# Minibinder mutations against a Desulfosarcina DUF3786 domain-containing protein

Target sequence: MDRRIAFFGKHYSFHADRLVDNLGRGPARAIAELIYHYLTAPQPMSVASDDAWYSFRELRGAGPLTVNFANNTHKTITATFGGDLSALDLSAAKLTGLLESGQGFDRRYRFHAFPEVPLILNYNAADDLFPAQAGLLFHRSIQNLFDIRELFTLGTYLTGRLISSAGHS

Starting binder sequence: MRFTEEELKEIEKFLGQLFPSYSPKVTEKAIKLIEKGDALKFYRLVFGDDEEEILEELEEEEE

Folding the sequences together gives this model.
């Protein structure tokens, strides 16, 4: 009953030992595995007070996956949104993204895969001189909870949610 | 620079381990989509509700 979990702003709960949303639908298999892992972790990550944020390539075990991660996350995000910050804002809102001060970026969004698992998207819109730039960051403590495979899944899920909602109205 | 054959094997090994609860057929298609950088079709296949539709589209494209 009090085992509700939010995953990028989408809520799931347990009914008859199945994980379901408010329409009775289960998550995709990869998402269910992430949720079960998060809920069964022996020591969930505490909220970090420092600013130690790492790109995917800086994470343990990323090496062979780094190019594929970039091609399926920040390169896809820039290709989709380009100079259209309004489209990015609408898509981010659907994942309950929290806009933070930009620190030199046009947009800096915080997403919560889980309450204790934040991801940061830094975004600069394309203009006449420069193409769009995107960086996706994980808190340094995330590898205490998830392996590199699961972090790849989190990044590609975020990307897919953002770009799938970027169609024209 | 393109990947060497050894590097490609390492990448495919890690990618094949990303989705252990999916069938080998779905996993093979997902890996190809990751390598192409087709993030939307990858999302539809692995996380979306239209797995069978996207599988049919992918098989038609390979012919």
């Amino acid at each position: 009953m009090d085992r509700r979990i939010a995953f990028f702003g989408k809520h799931y709960s347990f009914h008859a030992d199945r994980l379901v949303d408010n329409l009775g639908r289960g998550p995709a298999r990869a998402i269910a595995e992430l949720i079960y892992h998060y809920l069964t972790a022996p020591q969930p990550m505490s909220v970090a007070s420092d600013d130690a944020w790492y790109s995917f390539r800086e994470l343990r075990g990323a090496g062979p996956l780094t190019v594929n991660f970039a091609n399926n996350t920040h390169k896809t995000i820039t290709a989709t949104f380009g100079g259209d910050l309004s489209a990015l804002d609408l898509s981010a809102a659907k994942l309950t993204g929290l806009l933070e001060s930009g620190q030199g970026f046009d947009r800096r969004y915080r997403f919560h895969a889980f309450p204790e698992v934040p991801l940061i998207l830094n975004y600069n819109a394309a203009d006449d001189l420069f193409p769009a730039q995107a960086g996706l960051l994980f808190h340094r403590s995330i590898q205490n909870l998830f392996d590199i495979r699961e972090l790849f899944t989190l990044g590609t899920y975020l990307t897919g949610r953002l770009i799938s909602s970027a169609g024209h109205s | 620079m393109r990947f060497t054959e050894e590097e490609l094997k390492e990448i495919e090994k890690f990618l094949g381990q990303l989705f252990p609860s999916y069938s080998p057929k779905v996993t093979e298609k997902a890996i190809k989509l990751i390598e192409k950088g087709d993030a939307l079709k990858f999302y539809r296949l692995v996380f979306g509700d239209d797995e069978e539709e996207i599988l049919e589209e992918l098989e038609e494209e390979e012919e």

All structures and mutational effects described here were inferred computationally, and none was measured.

## The binder's loops and helix 1

Design 1 carried the binder mutations Phe19→Leu and Asp49→Glu, and its predicted association with the target was favored over that of the starting design. Leu19 gave up the contact that Phe19 had made with target Ala30. Asp49 had only grazed target Arg25, whereas the longer Glu49 formed a salt bridge with it. This charge pair may have outweighed the lost packing, although the mutations were not tested separately. Design 1 became the incumbent.

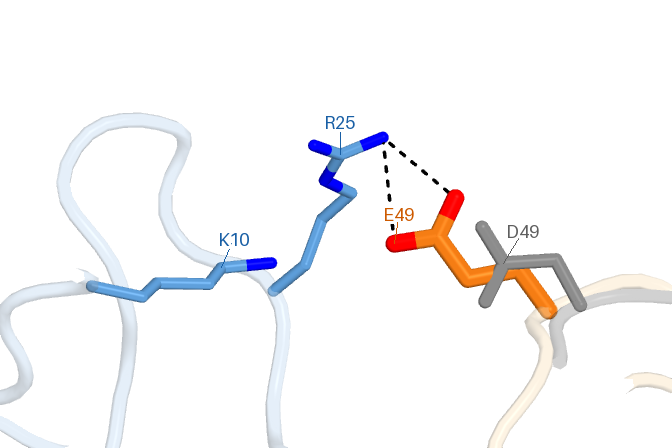
Asp49→Glu with target Lys10 and Arg25, showing the old side chain in gray, the new one in orange and target residues in blue. Only one of the repeated predictions is pictured each time, with dashes for its possible hydrogen bonds; only those that persist from model to model count as bonds in the text.

Design 2 combined Gln17→Lys, Leu18→Tyr, Glu49→Asp and Glu51→Ser, and the model indicated severely impaired binding. Lys17 lost the hydrogen bond to target Arg149, and Ser51 lost the salt bridge to target Arg29, although Asp49 still paired with target Arg25. The larger Tyr18 stayed against target Arg149 but exchanged target Phe152 for Ala30 and Glu150. The binder shifted, separating Ile11 from target Pro64 and breaking the hydrogen bond from Ser21 to target Glu33. The incumbent was kept.

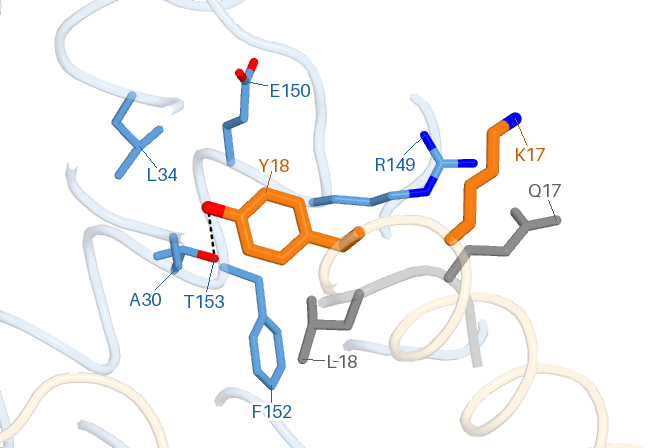
Leu18→Tyr and Gln17→Lys with target Ala30, Arg149, Glu150 and Phe152.

## Nonpolar side chains of helices 1 and 3

In design 3, Phe47→Leu was predicted to weaken binding greatly. Phe47, in helix 3, had rested against target Ala30, Ile31, Thr153 and Tyr157, and with leucine no reliable binding arrangement was found. The smaller side chain probably could not replace the broad ring on this largely nonpolar patch. Phe47 was retained.

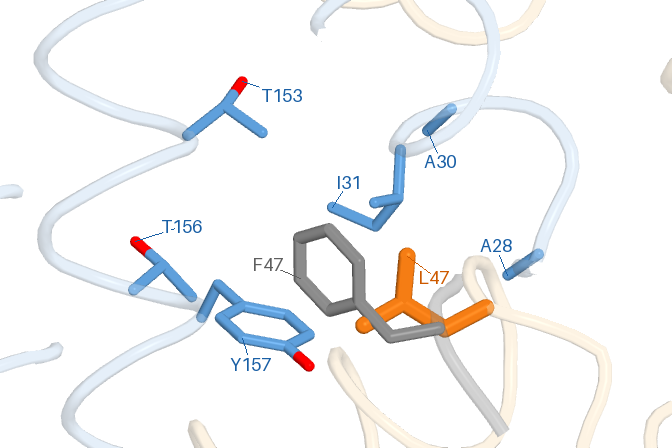
Phe47→Leu with target Ala30, Ile31, Thr153 and Tyr157.

For Leu18→Val in design 4, the computed change in binding was a large decrease. Leu18 had reached from helix 1 to target Arg149 and Phe152, but Val18 made no persistent contact. Binder Ile11 and Phe14 also left target Pro64 and Leu65, respectively. Valine is shorter and less suited to helices, and either property could have loosened this region. Leu18 stayed.

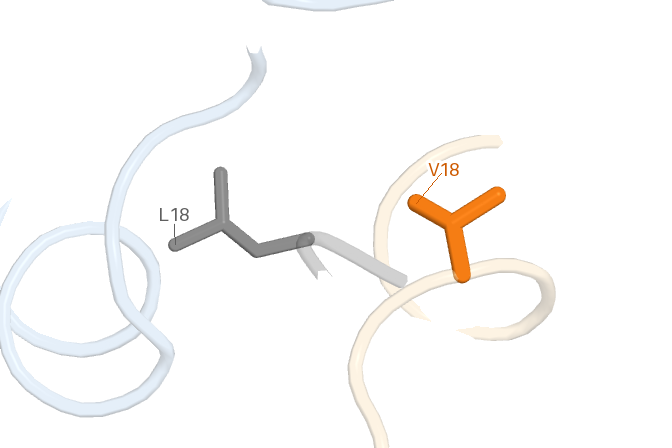
Leu18→Val, with the old binder superimposed on the new pose and no target residue near enough to be drawn.

With Tyr43→Phe, design 5 was disfavored relative to the incumbent in predicted association. Both rings lay against target Tyr157, Gly160 and Arg161, so the contacts did not explain the cost of removing the hydroxyl. The mutation was not adopted.

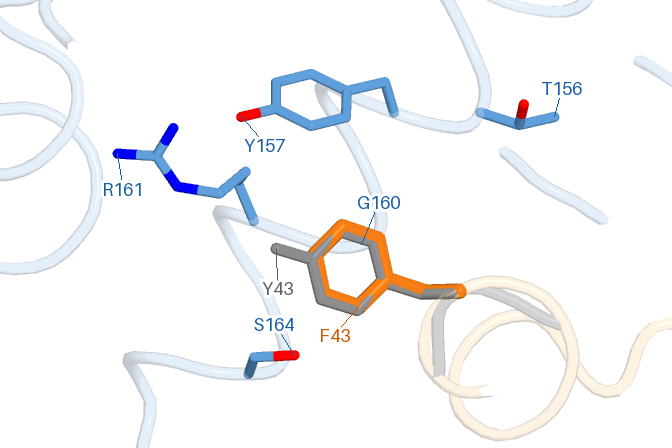
Tyr43→Phe with target Tyr157, Gly160 and Arg161.

Design 6 paired Leu18→Val with Tyr43→Phe and showed strongly impaired binding in the model. Phe43 again preserved the tyrosine's contacts. Val18 touched target Arg149 but lost Phe152, and binder Ile11 left target Pro64. The resemblance to design 4 suggested that shortening residue 18 was the main liability. The incumbent stood.

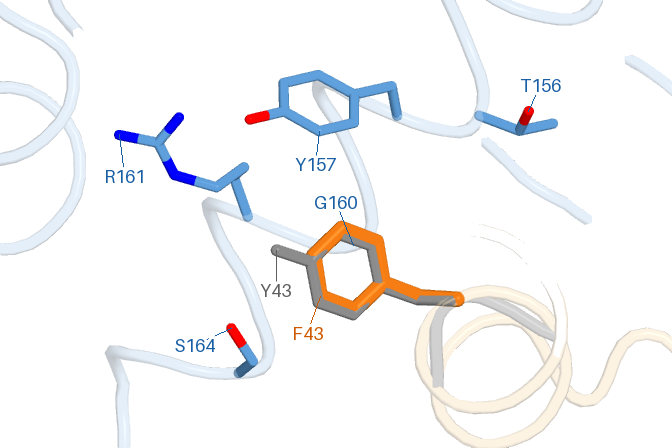
Tyr43→Phe with target Thr156, Tyr157, Gly160, Arg161 and Ser164.

In design 7, Glu10→Asp, Leu15→Val, Phe42→Met and Tyr43→Met were together predicted to weaken binding greatly, and the complex could not be modelled reliably. The first two shortened side chains that had met target Pro64 and Leu65. The others put flexible chains in place of rings lying on target Thr156 and around target Gly160. Packing may have suffered in both helices, and the set was discarded.

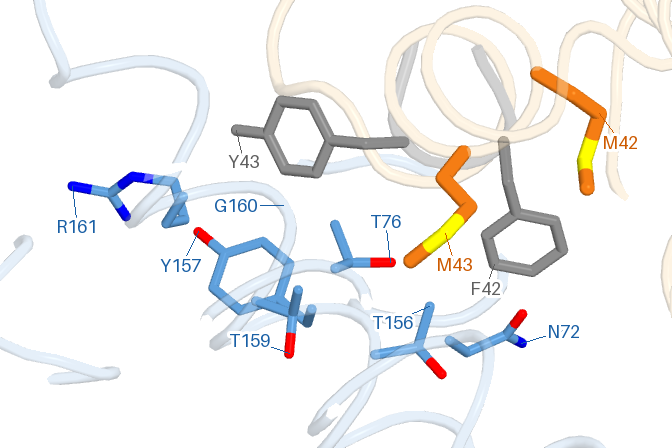
Tyr43→Met and Phe42→Met with target Thr156, Tyr157, Gly160 and Arg161.

For Glu10→Tyr, Leu18→Phe, Tyr43→Trp and Glu49→Gln in design 8, the expected change in binding was a steep fall. The binder's placement became uncertain. Bulkier side chains might have crowded target Pro64, Phe152 or Gly160, while neutral Gln49 could not form a salt bridge with target Arg25. These effects could not be separated, and none of the mutations was kept.

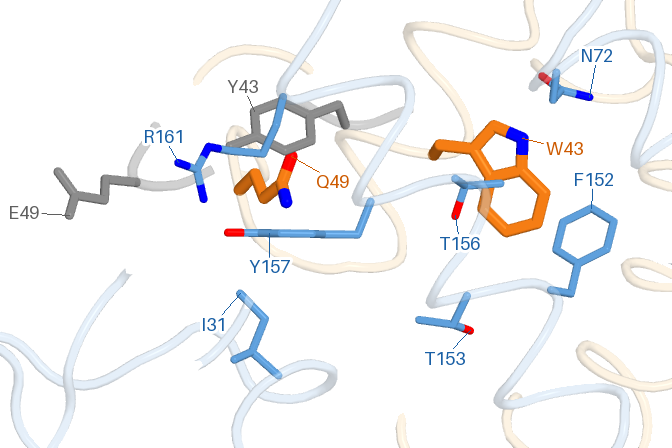
Glu49→Gln and Tyr43→Trp, with the variant superimposed on the earlier pose near target Ile31, Thr153, Thr156, Tyr157 and Arg161.

## The loop after helix 1 and the surrounding helices

Design 9, carrying Ser21→Leu, was heavily disfavored in predicted association. Ser21 had sat against target Arg29 and Glu33, hydrogen bonding to the latter. Leucine removed the hydroxyl and put nonpolar bulk beside these charged residues, which plausibly explained why no dependable complex emerged. Ser21 was retained.

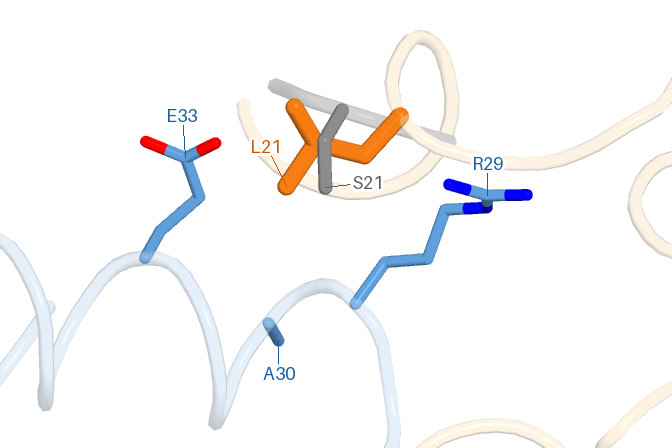
Ser21→Leu with target Arg29, Ala30 and Glu33.

Design 10 introduced Leu15→Met, Leu33→Arg, Glu35→Asp and Leu40→Lys, and modelled binding was severely impaired, with no credible docking arrangement. Binder Leu33 and Glu35 had only brushed target Asn72 and Asn68, whereas Leu15 had packed against target Leu65, and Leu40 against target Ile163 and Ser164. A charge beside Ile163 was one possible cause among several. The incumbent was unchanged.

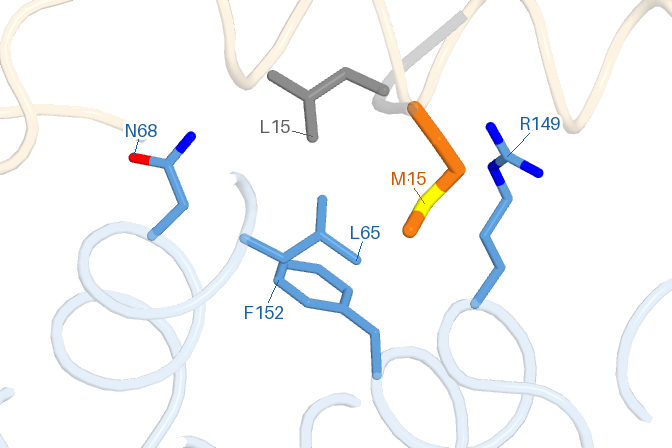
Leu15→Met with target Leu65, Asn68, Arg149 and Phe152.

In design 11, Phe3→Lys, Tyr22→Leu, Tyr43→Phe and Glu49→Met were predicted to weaken binding sharply, leaving the binder without a well-defined position. Phe3 had made only marginal contact with target Val67. Tyr22, however, had lain against target Arg29 and Ala30 and hydrogen bonded to the Ala30 backbone. Losing that ring along with the charge facing target Arg25 may have released both loops. The set was rejected.

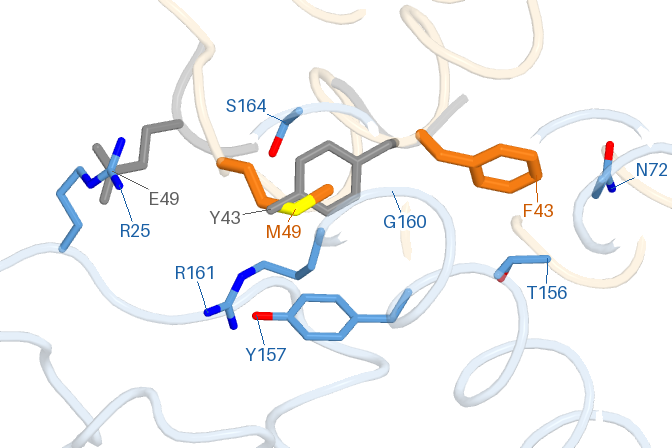
Tyr43→Phe and Glu49→Met with target Arg25, Tyr157, Gly160 and Arg161.

For Phe3→Tyr, Phe14→Val, Leu19→Phe and Tyr43→Phe in design 12, the computed change in binding was an increase. Tyr3 remained peripheral to target Val67. Val14 kept contact with target Pro64 and Leu65 while relinquishing Arg149, and the restored Phe19 regained target Ala30. Phe43 preserved the tyrosine's contacts. Since Tyr43→Phe alone had been unfavorable, the gain probably came from the other mutations or from the combination. All four entered the new incumbent.

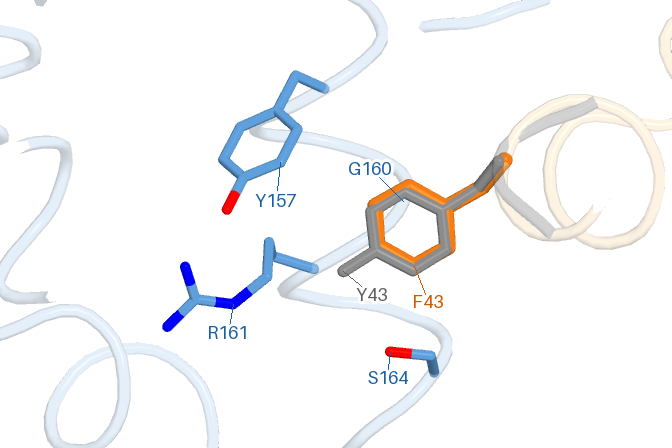
Tyr43→Phe with target Tyr157, Gly160, Arg161 and Ser164.

## Helices 2 and 3

With Val46→Leu, design 13 was strongly disfavored in predicted association. Val46 had lightly touched target Ala28 and Ala30, and Leu46 brushed only Ala28. Binder Phe47 gained contact with target Thr156, and Glu49 a hydrogen bond to target Tyr12, but binder Glu10, Ile11 and Val14 all left target Pro64. The extra bulk may have tilted the binder at the expense of helix 1. Val46 stayed.

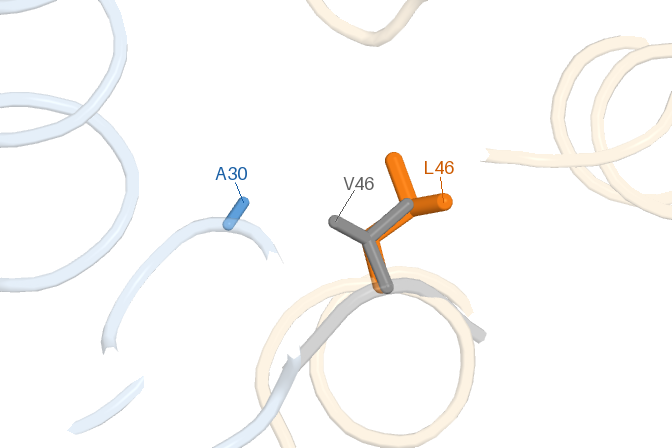
Val46→Leu with target Ala30.

Design 14 combined Ser21→Gln, Tyr22→Arg, Leu33→Val and Phe43→Leu, and the model indicated greatly impaired binding without settling on a trustworthy complex. Leu33 had been marginal at target Asn72, but the other positions were well engaged. The mutations lengthened the hydrogen-bond partner of target Glu33, placed a positive charge where Tyr22 had met target Arg29, and removed the ring over target Gly160. Any of these could have contributed, and none was adopted.

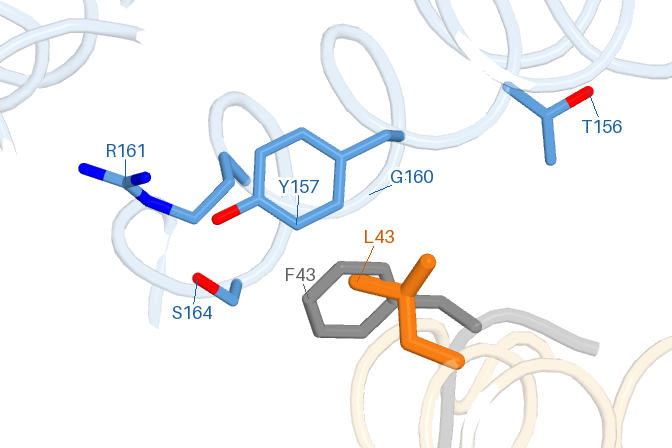
Phe43→Leu with target Tyr157, Gly160 and Arg161.

In design 15, Lys32→Glu was predicted to strengthen binding. Neither side chain at this helix 2 position made a lasting contact with the target, so direct interactions did not account for the gain. Added negative charge might suit a target face bearing several arginines, or might affect the binder's own fold. Design 15 became the incumbent.

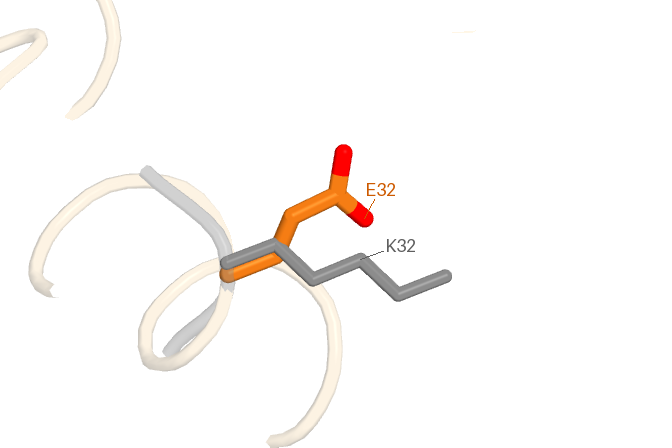
Lys32→Glu, with no target residue near enough to be drawn.

For Phe47→Leu on this background, design 16, the expected change in binding was a large decrease. Leu47 kept target Ile31 and Tyr157 and gained Thr156, but lost Ala30 and Thr153. Binder Glu49 formed a salt bridge with target Lys10 while approaching the like charge of target Asp21. Binder Ile11, Val14 and Leu15 lost their hold on target Pro64 and Leu65, suggesting that the ring at position 47 helped orient the whole binder. Phe47 was retained.

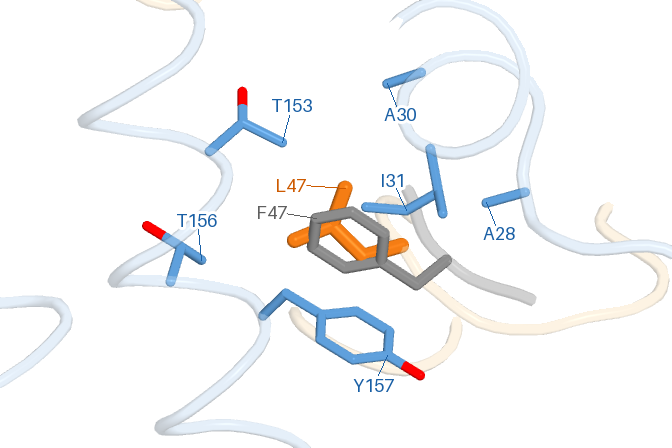
Phe47→Leu with target Ala30, Ile31, Thr153, Thr156 and Tyr157.

Design 17, carrying Ile34→Ser, Phe43→His, Phe47→Tyr and Gly48→Lys, was heavily disfavored in predicted association. Ser34 traded packing against target Asn68 and Phe152 for hydrogen bonds to Asn68, keeping the backbone bond to target Asn72. Tyr47 lost target Ala30 but hydrogen bonded to target Thr156. His43 kept the previous contacts, and Lys48, like the glycine, only skimmed target Ala28. Binder Tyr3 engaged target Val67, Asn68 and Asn71, yet helix 1 again left target Pro64 and Leu65. The new hydrogen bonds apparently did not compensate for lost nonpolar packing, and the incumbent stood.

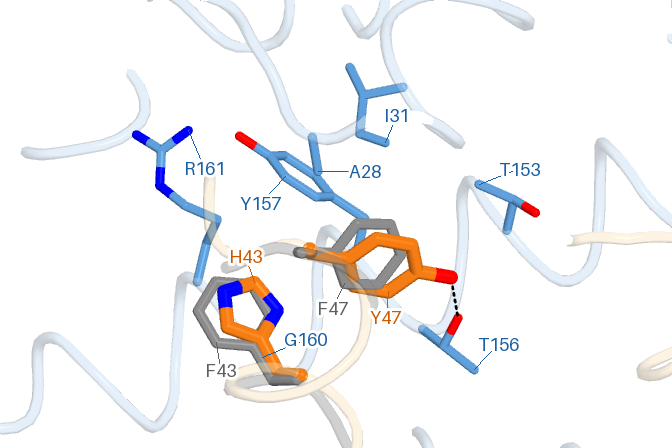
Phe47→Tyr and Phe43→His with target Ile31, Thr153, Thr156, Tyr157, Gly160 and Arg161.

Design 18 paired Leu18→Val with Phe47→Leu, and modelled binding was impaired. Val18 kept target Phe152 but lost Leu65 and Arg149, while Leu47 and Glu49 made much the same new contacts as in design 16. Helix 1 lost its packing against target Pro64 and Leu65, with binder Val14 moving to target Asn68 and Phe152. This repacking may explain why the penalty was milder than for Phe47→Leu alone. Neither mutation was kept.

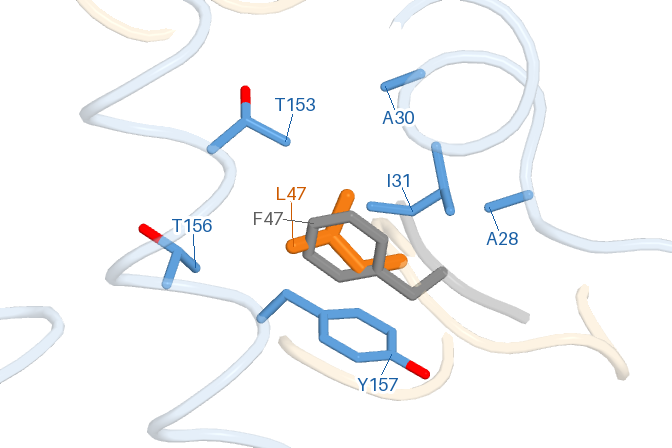
Phe47→Leu with target Ala28, Ala30, Ile31, Thr153, Thr156 and Tyr157.

## The interface as a whole

Design 15 was the best overall, with a confidently modelled interface and far better predicted binding than the starting design. It carried Phe3→Tyr, Phe14→Val, Lys32→Glu, Tyr43→Phe and Asp49→Glu, with Phe19 restored.

Final binder sequence: MRYTEEELKEIEKVLGQLFPSYSPKVTEKAIELIEKGDALKFFRLVFGEDEEEILEELEEEEE

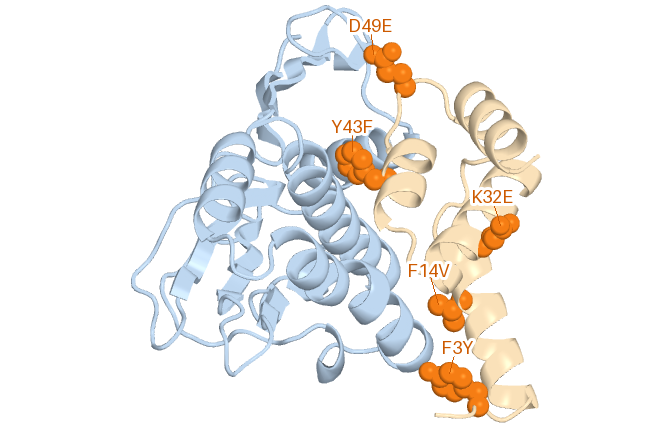
The final complex, with the target in pale blue, the binder in pale orange and side chains differing from the start as orange spheres.

The predictions favored a closely fitted nonpolar center. Single mutations supported binder Phe47 against target Ala30, Ile31, Thr153 and Tyr157, and binder Leu18 against target Arg149 and Phe152. Binder Ile11, Val14 and Leu15 covered target Pro64 and Leu65, a patch repeatedly vacated in poorer designs. Position 43 appeared to suit Phe or Tyr over target Gly160, where the absence of a side chain leaves room for a ring. Binder Ile34, Leu40 and Phe42 completed the packing, although they were changed only in combinations.

Around this center, the predictions favored a small hydrogen-bonding Ser21 facing target Glu33 and, less directly, Tyr22 at the target Ala30 backbone and acidic residues at binder positions 49 and 51 opposite target Arg25 and Arg29. Glutamate was preferred to lysine at binder position 32 despite making no steady contact. The predictions argued against shrinking binder residues 18 or 47, enlarging residues 21 or 46, and exchanging central nonpolar packing for polar contacts.